Student: The target is an oxidoreductase from Actinomycetota: MADEDGVPTLIEWAGGPPAITRLINAFYDRVERDDLLSPFFPGGVSREHREHVSAWWVEVFGGPPDYTERHGGYDAMLAHHRGLAITGEHRLRFATTMSQAADDADLPADPEFRAAIMGYAEWGTRLAVQNSQPGT

The starting minibinder is: SKYKRLYQGVYDFDGLFIYVFVVKTKNKDGEEVYLMYLNVMYLDKNDDVPLLNIRLEYSEPITKEKIEEVVEEIKEYVRQ

Computed backbone of the complex, before any changes:
Amino acid sequence: MADEDGVPTLIEWAGGPPAITRLINAFYDRVERDDLLSPFFPGGVSREHREHVSAWWVEVFGGPPDYTERHGGYDAMLAHHRGLAITGEHRLRFATTMSQAADDADLPADPEFRAAIMGYAEWGTRLAVQNSQPGT
Amino acid sequence: SKYKRLYQGVYDFDGLFIYVFVVKTKNKDGEEVYLMYLNVMYLDKNDDVPLLNIRLEYSEPITKEKIEEVVEEIKEYVRQ
């Protein structure tokens, strides 16, 4: 919903949870075709995984806290990455792929909105790389 | 949306992300303009590293050579 001054939240700006579902599905469709990223998901990216990630993005965009209440929130998302050998090359590819998925999903082309998507993408991939290194 | 995206790219430089987003739109006088947004997301080991957001406006289409030139200028600026 709109915040105190009537400025739309990121989730409202995106077009609500269905827009995030389109974004995440477009993202993972590209991941499944990407030779660098697809090995992280043998057999493809399941519907359940897509739904979990969508709920996380809805929550960080200011939507309902479904991910936090159902999946243990942000800490659980980080824990899901701890067993993965994610490199800086993977981080760059994930972020690039997310920017392309935003186009695929026909999300707003407003520069401030796209910057917000990429800020969350950068943050998530950077933390994933840090958590995947030996001695973290 | 009043913006038409013409280019986007992500550049990784020493732990910095530089997200470049180029659009065509119209200014207040109705003239077509080309905007280059560069969002530098530098984070060191703590949360006090500032984000740098740059907006450049051009009257002519933006070439990829210009984009790369500006990205290099940002890299030099942040190296200080």

Every structure and outcome discussed here is computed, not measured.

The first variant swaps binder glutamine 8 to glutamate, aspartate 47 to threonine and lysine 75 to isoleucine. Only Gln8 has steady contacts, hydrogen bonding to target Asp103 and the Ser99 backbone. Is this a better or a worse binder?

Tutor: A far worse one, by prediction. No reliable pose emerges, possibly because glutamate repels target Asp103, though the swaps aren't separated. The starting design remains the template, the best so far, on which variants are built.

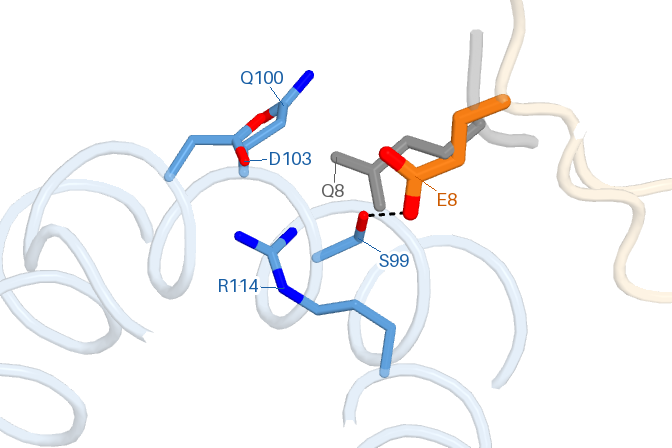
Binder glutamine 8 to glutamate near target Ser99 and Asp103, with the old side chain gray, the new orange and target residues blue. Each close-up shows one of several predicted models, with close polar atoms joined by dashes; a bond that most other predictions lack is treated as absent in the text.

Student: Take binder serine 1 to methionine, asparagine 39 to leucine, leucine 43 to tyrosine and aspartate 48 to asparagine. Ser1 grazes target Ala109 and Asp110, Asn39 grazes Ala115, and Leu43 grazes Glu122 and Arg126; Asp48 has no steady partner. Does this make a better binder?

Tutor: Yes, it is predicted to, and this becomes the template. The pose shifts, with Leu39 against target Ala115 and Met118, and Tyr43 against Arg126, which also hydrogen bonds to binder Gly15's backbone. Leucine plausibly suits that nonpolar patch better than asparagine, but no swap earns sole credit.

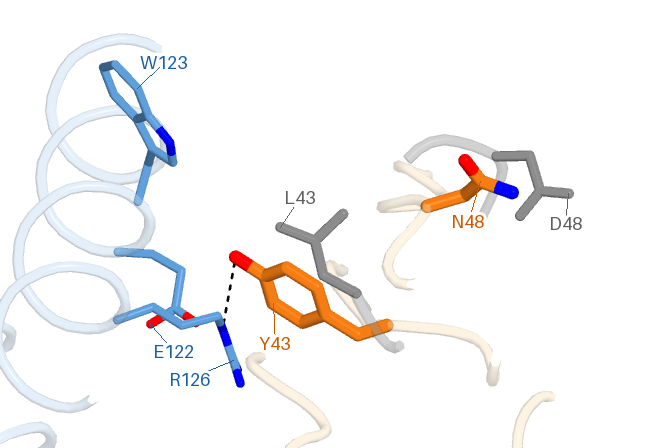
Binder leucine 43 to tyrosine and aspartate 48 to asparagine, with target Glu122, Trp123 and Arg126.

Student: Will binder aspartate 12 to isoleucine, tyrosine 19 to histidine and tyrosine 43 to glutamine let it engage more strongly? Asp12 forms a salt bridge with target Arg91 and sits near Glu122, Tyr19 lies against Arg114, Ala115 and Met118, and Tyr43 meets Arg126.

Tutor: No, far less strongly in the model. It docks differently, with Ile12 on target Ala115, His19 on Leu10 and Tyr120, and Gln43 on Trp123 and Arg126. Losing the salt bridge and Tyr19's packing may unseat it.

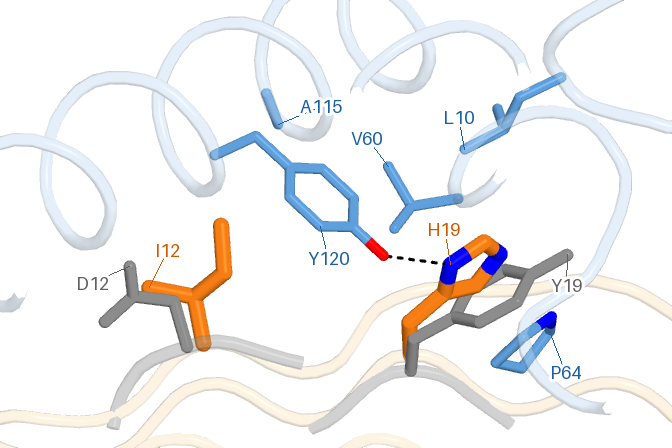
Binder tyrosine 19 to histidine and aspartate 12 to isoleucine near target Leu10, Ala115 and Tyr120, with the old binder overlaid on the new pose.

Student: How about binder tyrosine 19 to leucine, valine 23 to glutamate, leucine 38 to isoleucine and tyrosine 77 to phenylalanine? Tyr19 covers target Arg114, Ala115 and Met118, Val23 touches Pro111, and the others lack steady contacts. Better or worse?

Tutor: Predicted to be much worse. In a shifted pose, Leu19 keeps only target Met118, and Glu23 sits against Pro111. Reduced coverage and a charge beside a nonpolar ring could both hurt.

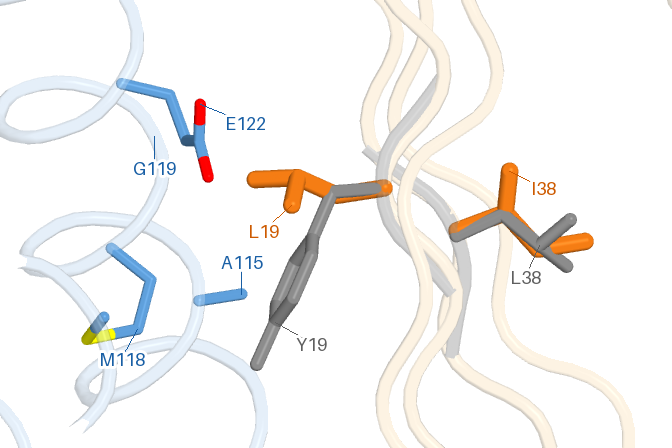
Binder tyrosine 19 to leucine and leucine 38 to isoleucine, with target Ala115 and Met118 and the old binder overlaid on the new pose.

Student: Do binder tyrosine 3 to leucine, phenylalanine 21 to proline and leucine 39 to isoleucine improve it? Tyr3 rests on target Ala109, Asp110 and Pro111, Phe21 on Ala109, Pro111 and Arg114, and Leu39 on Ala115 and Met118.

Tutor: No, the prediction is far worse. The pose moves, Leu3 and Pro21 lose steady contact, and Ile39 retains only target Ala115. Two of the rings around target Pro111 are gone, and proline may also disrupt the binder's second strand.

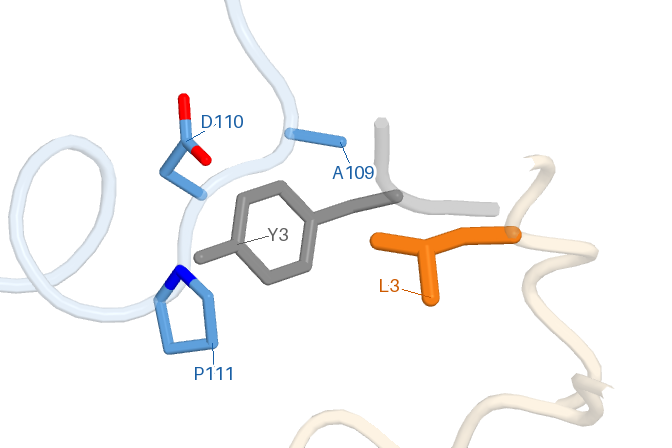
Binder tyrosine 3 to leucine, with target Ala109, Asp110 and Pro111.

Student: Will binder glycine 15 to aspartate, valine 23 to phenylalanine and tyrosine 37 to tryptophan strengthen binding? Gly15's backbone bonds to target Arg126, Val23 touches Pro111, and Tyr37 meets Pro111, Glu112 and Ala115.

Tutor: No, expected binding is much weaker, with no dependable pose. Larger rings might crowd target Pro111, and the binder's loop may need glycine's flexibility.

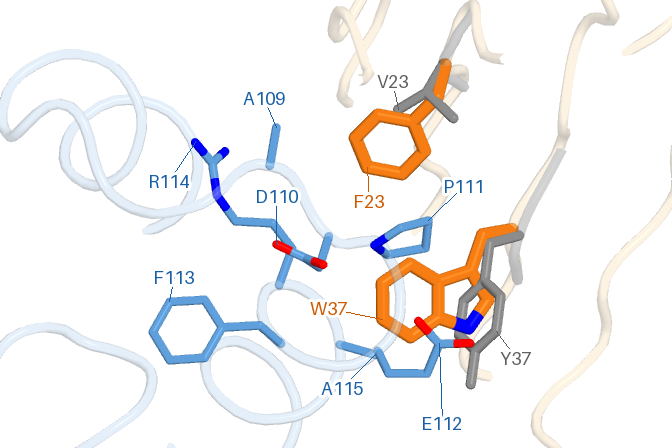
Binder tyrosine 37 to tryptophan and valine 23 to phenylalanine, overlaid on the earlier pose near target Pro111, Glu112 and Ala115.

Student: Consider binder tyrosine 3 to alanine, glycine 15 to glutamate, phenylalanine 17 to arginine and tyrosine 37 to leucine. Both tyrosines touch target Pro111, Gly15 bonds to Arg126, and Phe17 lies on Ala95 and Glu122. Is that better or worse?

Tutor: Far worse, as computed. The binder finds no clear placement, perhaps because so much aromatic packing surface disappears at once.

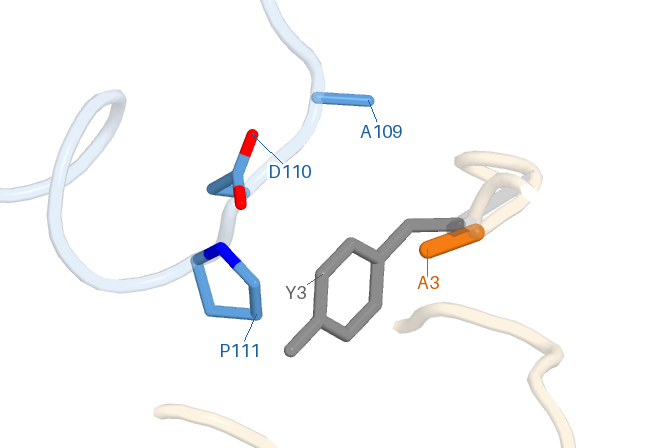
Binder tyrosine 3 to alanine, overlaid on the earlier pose near target Ala109, Asp110 and Pro111.

Student: Do binder tyrosine 11 to phenylalanine, tyrosine 19 to alanine and phenylalanine 21 to leucine help? Tyr11 brushes target Leu92, while Tyr19 and Phe21 together cover Ala109, Pro111, Arg114, Ala115 and Met118.

Tutor: No, the modelled binder is much worse, and its pose is uncertain. Shrinking neighbouring side chains on its second strand probably leaves that patch poorly covered.

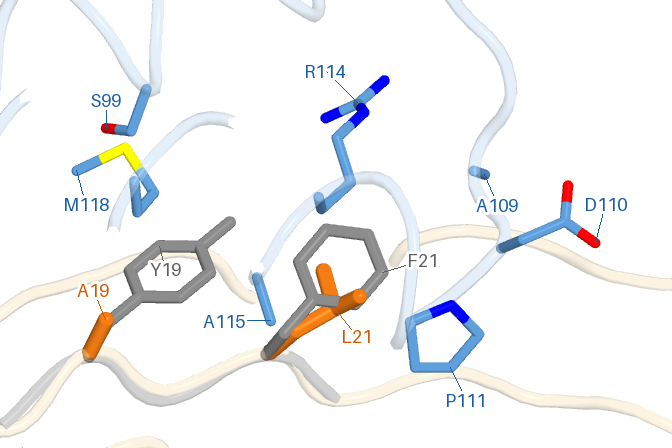
Binder phenylalanine 21 to leucine and tyrosine 19 to alanine, overlaid on the earlier pose near target Pro111, Arg114 and Met118.

Student: Will binder lysine 4 to glutamate, glutamine 8 to asparagine and tyrosine 43 to leucine let it engage more strongly? Lys4 has no steady partner, Gln8 bonds to target Ser99 and Asp103, and Tyr43 meets Arg126.

Tutor: Yes, more strongly by prediction, so this becomes the template. Asn8 keeps the bond to target Asp103 and touches Ser99 without the backbone bond, while Leu43 still meets Arg126. Binder Arg5 gains target Ala109 and binder Val10 gains Thr96. Binder Asp12 is no longer close to like-charged target Glu122, though binder Gly15 loses its bond. A snugger fit may explain the gain, but no swap is isolated.

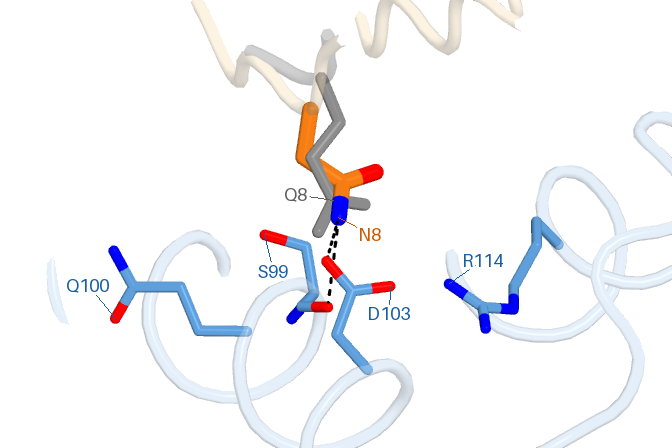
Binder glutamine 8 to asparagine, with target Ser99 and Asp103.

Student: What of binder glycine 15 to glutamine, tyrosine 37 to arginine and leucine 39 to tryptophan? Gly15 now grazes target Arg91, Tyr37 covers Pro111, Glu112 and Ala115, and Leu39 meets Ala115 and Met118. Better or worse?

Tutor: Much worse in the prediction. Arg37 gains a salt bridge to target Glu112, but the pose shifts, Trp39 trades Met118 for Pro111, and binder Asp12 loses its own bridge. Tryptophan may be too bulky here.

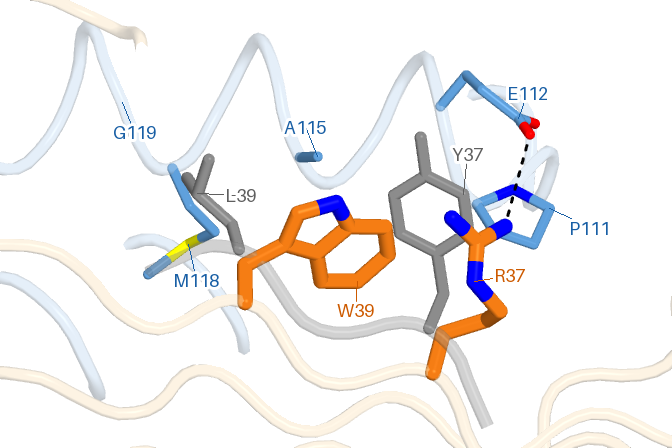
Binder tyrosine 37 to arginine and leucine 39 to tryptophan, with target Pro111, Glu112 and Ala115.

Student: Do binder asparagine 8 to glutamate, aspartate 12 to glutamate and aspartate 47 to threonine make it better? Asn8 touches target Ser99 and Asp103, Asp12 pairs with Arg91, and Asp47 has no lasting contact.

Tutor: No, it is predicted to be far worse, without a trustworthy pose. Repulsion from target Asp103 is again plausible, although both Glu8 variants also carry binder Thr47.

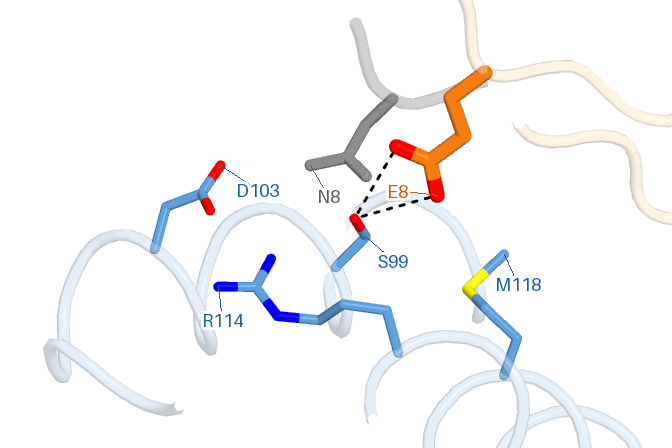
Binder asparagine 8 to glutamate, with target Ser99, Asp103 and Arg114.

Student: Will binder phenylalanine 17 to tryptophan, phenylalanine 21 to leucine and tyrosine 37 to phenylalanine tighten binding? Phe17 lies on target Ala95 and Glu122, Phe21 on Ala109, Pro111 and Arg114, and Tyr37 on Pro111, Glu112 and Ala115.

Tutor: No, computed binding is far weaker. Trp17 adds target Arg91 and Leu92, but Leu21 loses Ala109 and Phe37 loses Glu112. The pose moves, and binder Asp12's salt bridge breaks. The larger ring's gains seem not to repay those losses.

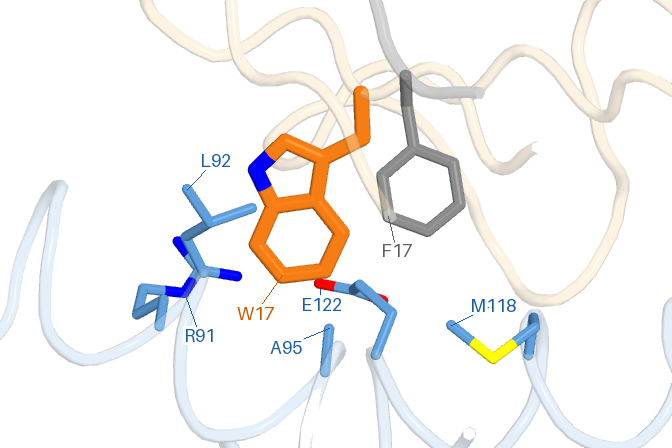
Binder phenylalanine 17 to tryptophan, with target Arg91, Leu92, Ala95 and Glu122.

Student: Is it better or worse with binder asparagine 8 to methionine, tyrosine 19 to leucine and methionine 41 to leucine? Asn8 bonds to target Asp103, Tyr19 covers Arg114, Ala115 and Met118, and Met41 lies on Gly119 and Glu122.

Tutor: Much worse as modelled, and no pose is convincing. Methionine cannot replace the amide's hydrogen bond, and leucine probably covers less than tyrosine.

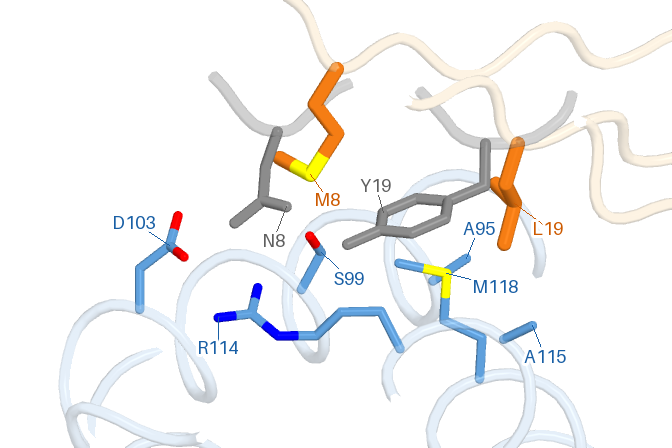
Binder tyrosine 19 to leucine and asparagine 8 to methionine, with target Ser99, Asp103, Arg114 and Met118.

Student: Do binder aspartate 12 to threonine, tyrosine 19 to isoleucine and leucine 43 to arginine improve it? Asp12 pairs with target Arg91, Tyr19 spans Arg114, Ala115 and Met118, and Leu43 rests on Arg126.

Tutor: No, it is expected to be far worse, with no settled placement. Threonine lacks the charge for the salt bridge, isoleucine lacks the ring, and the new arginine might repel target Arg126.

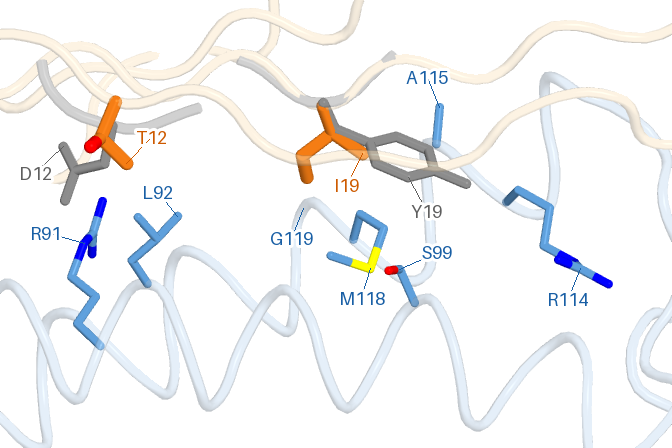
Binder tyrosine 19 to isoleucine and aspartate 12 to threonine, overlaid on the earlier pose near target Arg91, Arg114 and Met118.

Student: Will it engage more strongly with binder valine 10 to tyrosine, tyrosine 19 to tryptophan, tyrosine 37 to phenylalanine and methionine 41 to glycine? Val10 touches target Leu92, Ala95 and Thr96, the tyrosines meet the helix between Pro111 and Met118, and Met41 covers Gly119 and Glu122.

Tutor: No, much less strongly by prediction, and the pose is unreliable. Bigger side chains at binder positions 10 and 19 may hold the surfaces apart, while glycine removes packing and could weaken the third strand.

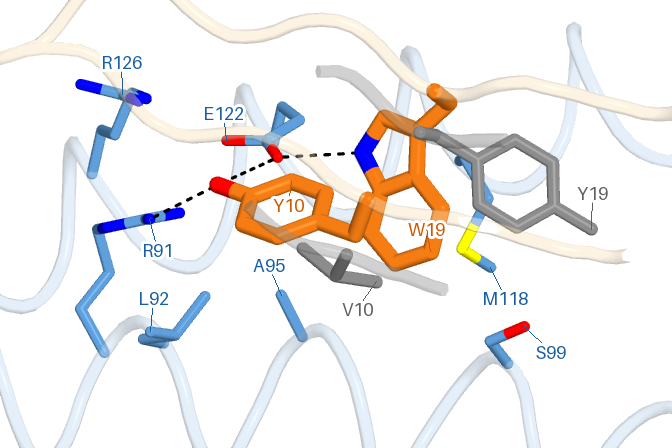
Binder tyrosine 19 to tryptophan and valine 10 to tyrosine, with target Leu92, Ala95 and Met118.

Student: Take binder valine 10 to arginine, tyrosine 19 to threonine and leucine 39 to alanine. Val10 sits on target Leu92, Ala95 and Thr96, while Tyr19 and Leu39 share Ala115 and Met118. Better or worse?

Tutor: Far worse in the model, which gives no clear pose. A long, charged arginine probably fits valine's largely nonpolar site poorly, and the two smaller residues may leave target Ala115 and Met118 uncovered.

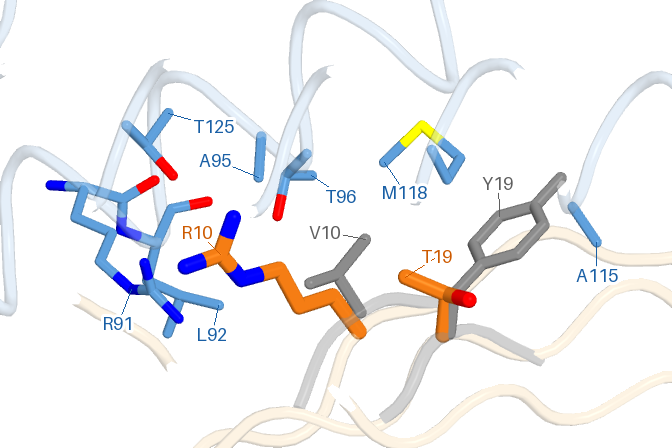
Binder valine 10 to arginine and tyrosine 19 to threonine, overlaid on the earlier pose near target Leu92, Ala95, Ala115 and Met118.

Student: Do binder tyrosine 11 to methionine, valine 23 to leucine, methionine 41 to glutamine and leucine 51 to isoleucine make a better binder? Tyr11 brushes target Leu92, Val23 grazes Ala109 and Pro111, Met41 lies on Gly119 and Glu122, and Leu51 has no steady partner.

Tutor: No, a much worse one is predicted. Leu23 rests on target Pro111, and Gln41 hydrogen bonds to Glu122 but loses Gly119. Binder Tyr19 also loses target Ala115, and binder Phe21 loses Ala109. The new bond may not make up for looser packing, though these modest changes don't fully explain so large a drop.

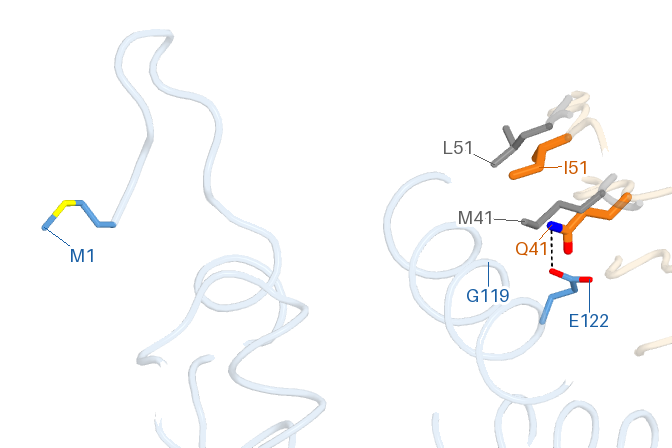
Binder methionine 41 to glutamine and leucine 51 to isoleucine, with target Gly119 and Glu122.

Student: Which design is best overall?

Tutor: The template carrying binder serine 1 to methionine, lysine 4 to glutamate, glutamine 8 to asparagine, asparagine 39 to leucine and aspartate 48 to asparagine, with position 43 back at leucine. It is predicted to be far better than the start, with a confidently modelled interface. Its sequence is: MKYERLYNGVYDFDGLFIYVFVVKTKNKDGEEVYLMYLLVMYLDKNDNVPLLNIRLEYSEPITKEKIEEVVEEIKEYVRQ

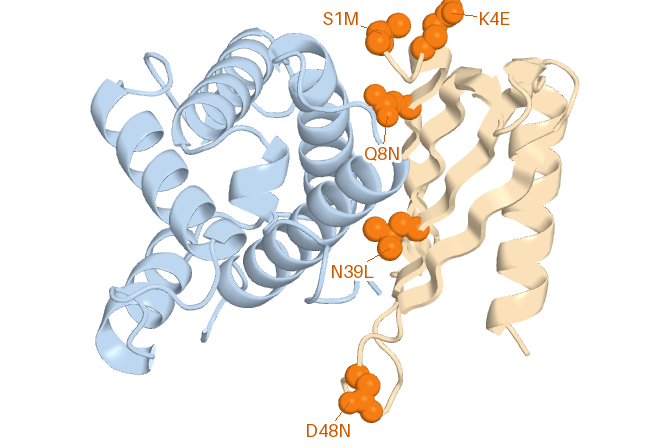
The whole final complex, with the target pale blue, the binder pale orange and side chains that differ from the start as orange spheres.

Student: So what does this target want from a binder?

Tutor: The predictions favor a sheet that lays aromatic and nonpolar side chains across the target's helices. Binder Tyr3, Phe21 and Tyr37 surround target Pro111, while binder Tyr19 and Leu39 cover target Ala115 and Met118. A compact binder Val10 and the ring of Phe17 meet target Ala95, binder Met41 lies over target Gly119 and Glu122, and binder Leu43 rests on target Arg126.

They also favor matched polar partners: a positive Arg5 and a neutral amide at binder position 8 for target Asp103, and a negative binder Asp12 for target Arg91.

They disfavor glutamate at binder position 8, shrinking the rings around target Pro111, and adding bulk or charge at binder positions 10, 17 and 37. Every variant replacing binder Tyr19, whether with something smaller or larger, is predicted to be far worse. Because the swaps always come in groups, each of these preferences remains an inference.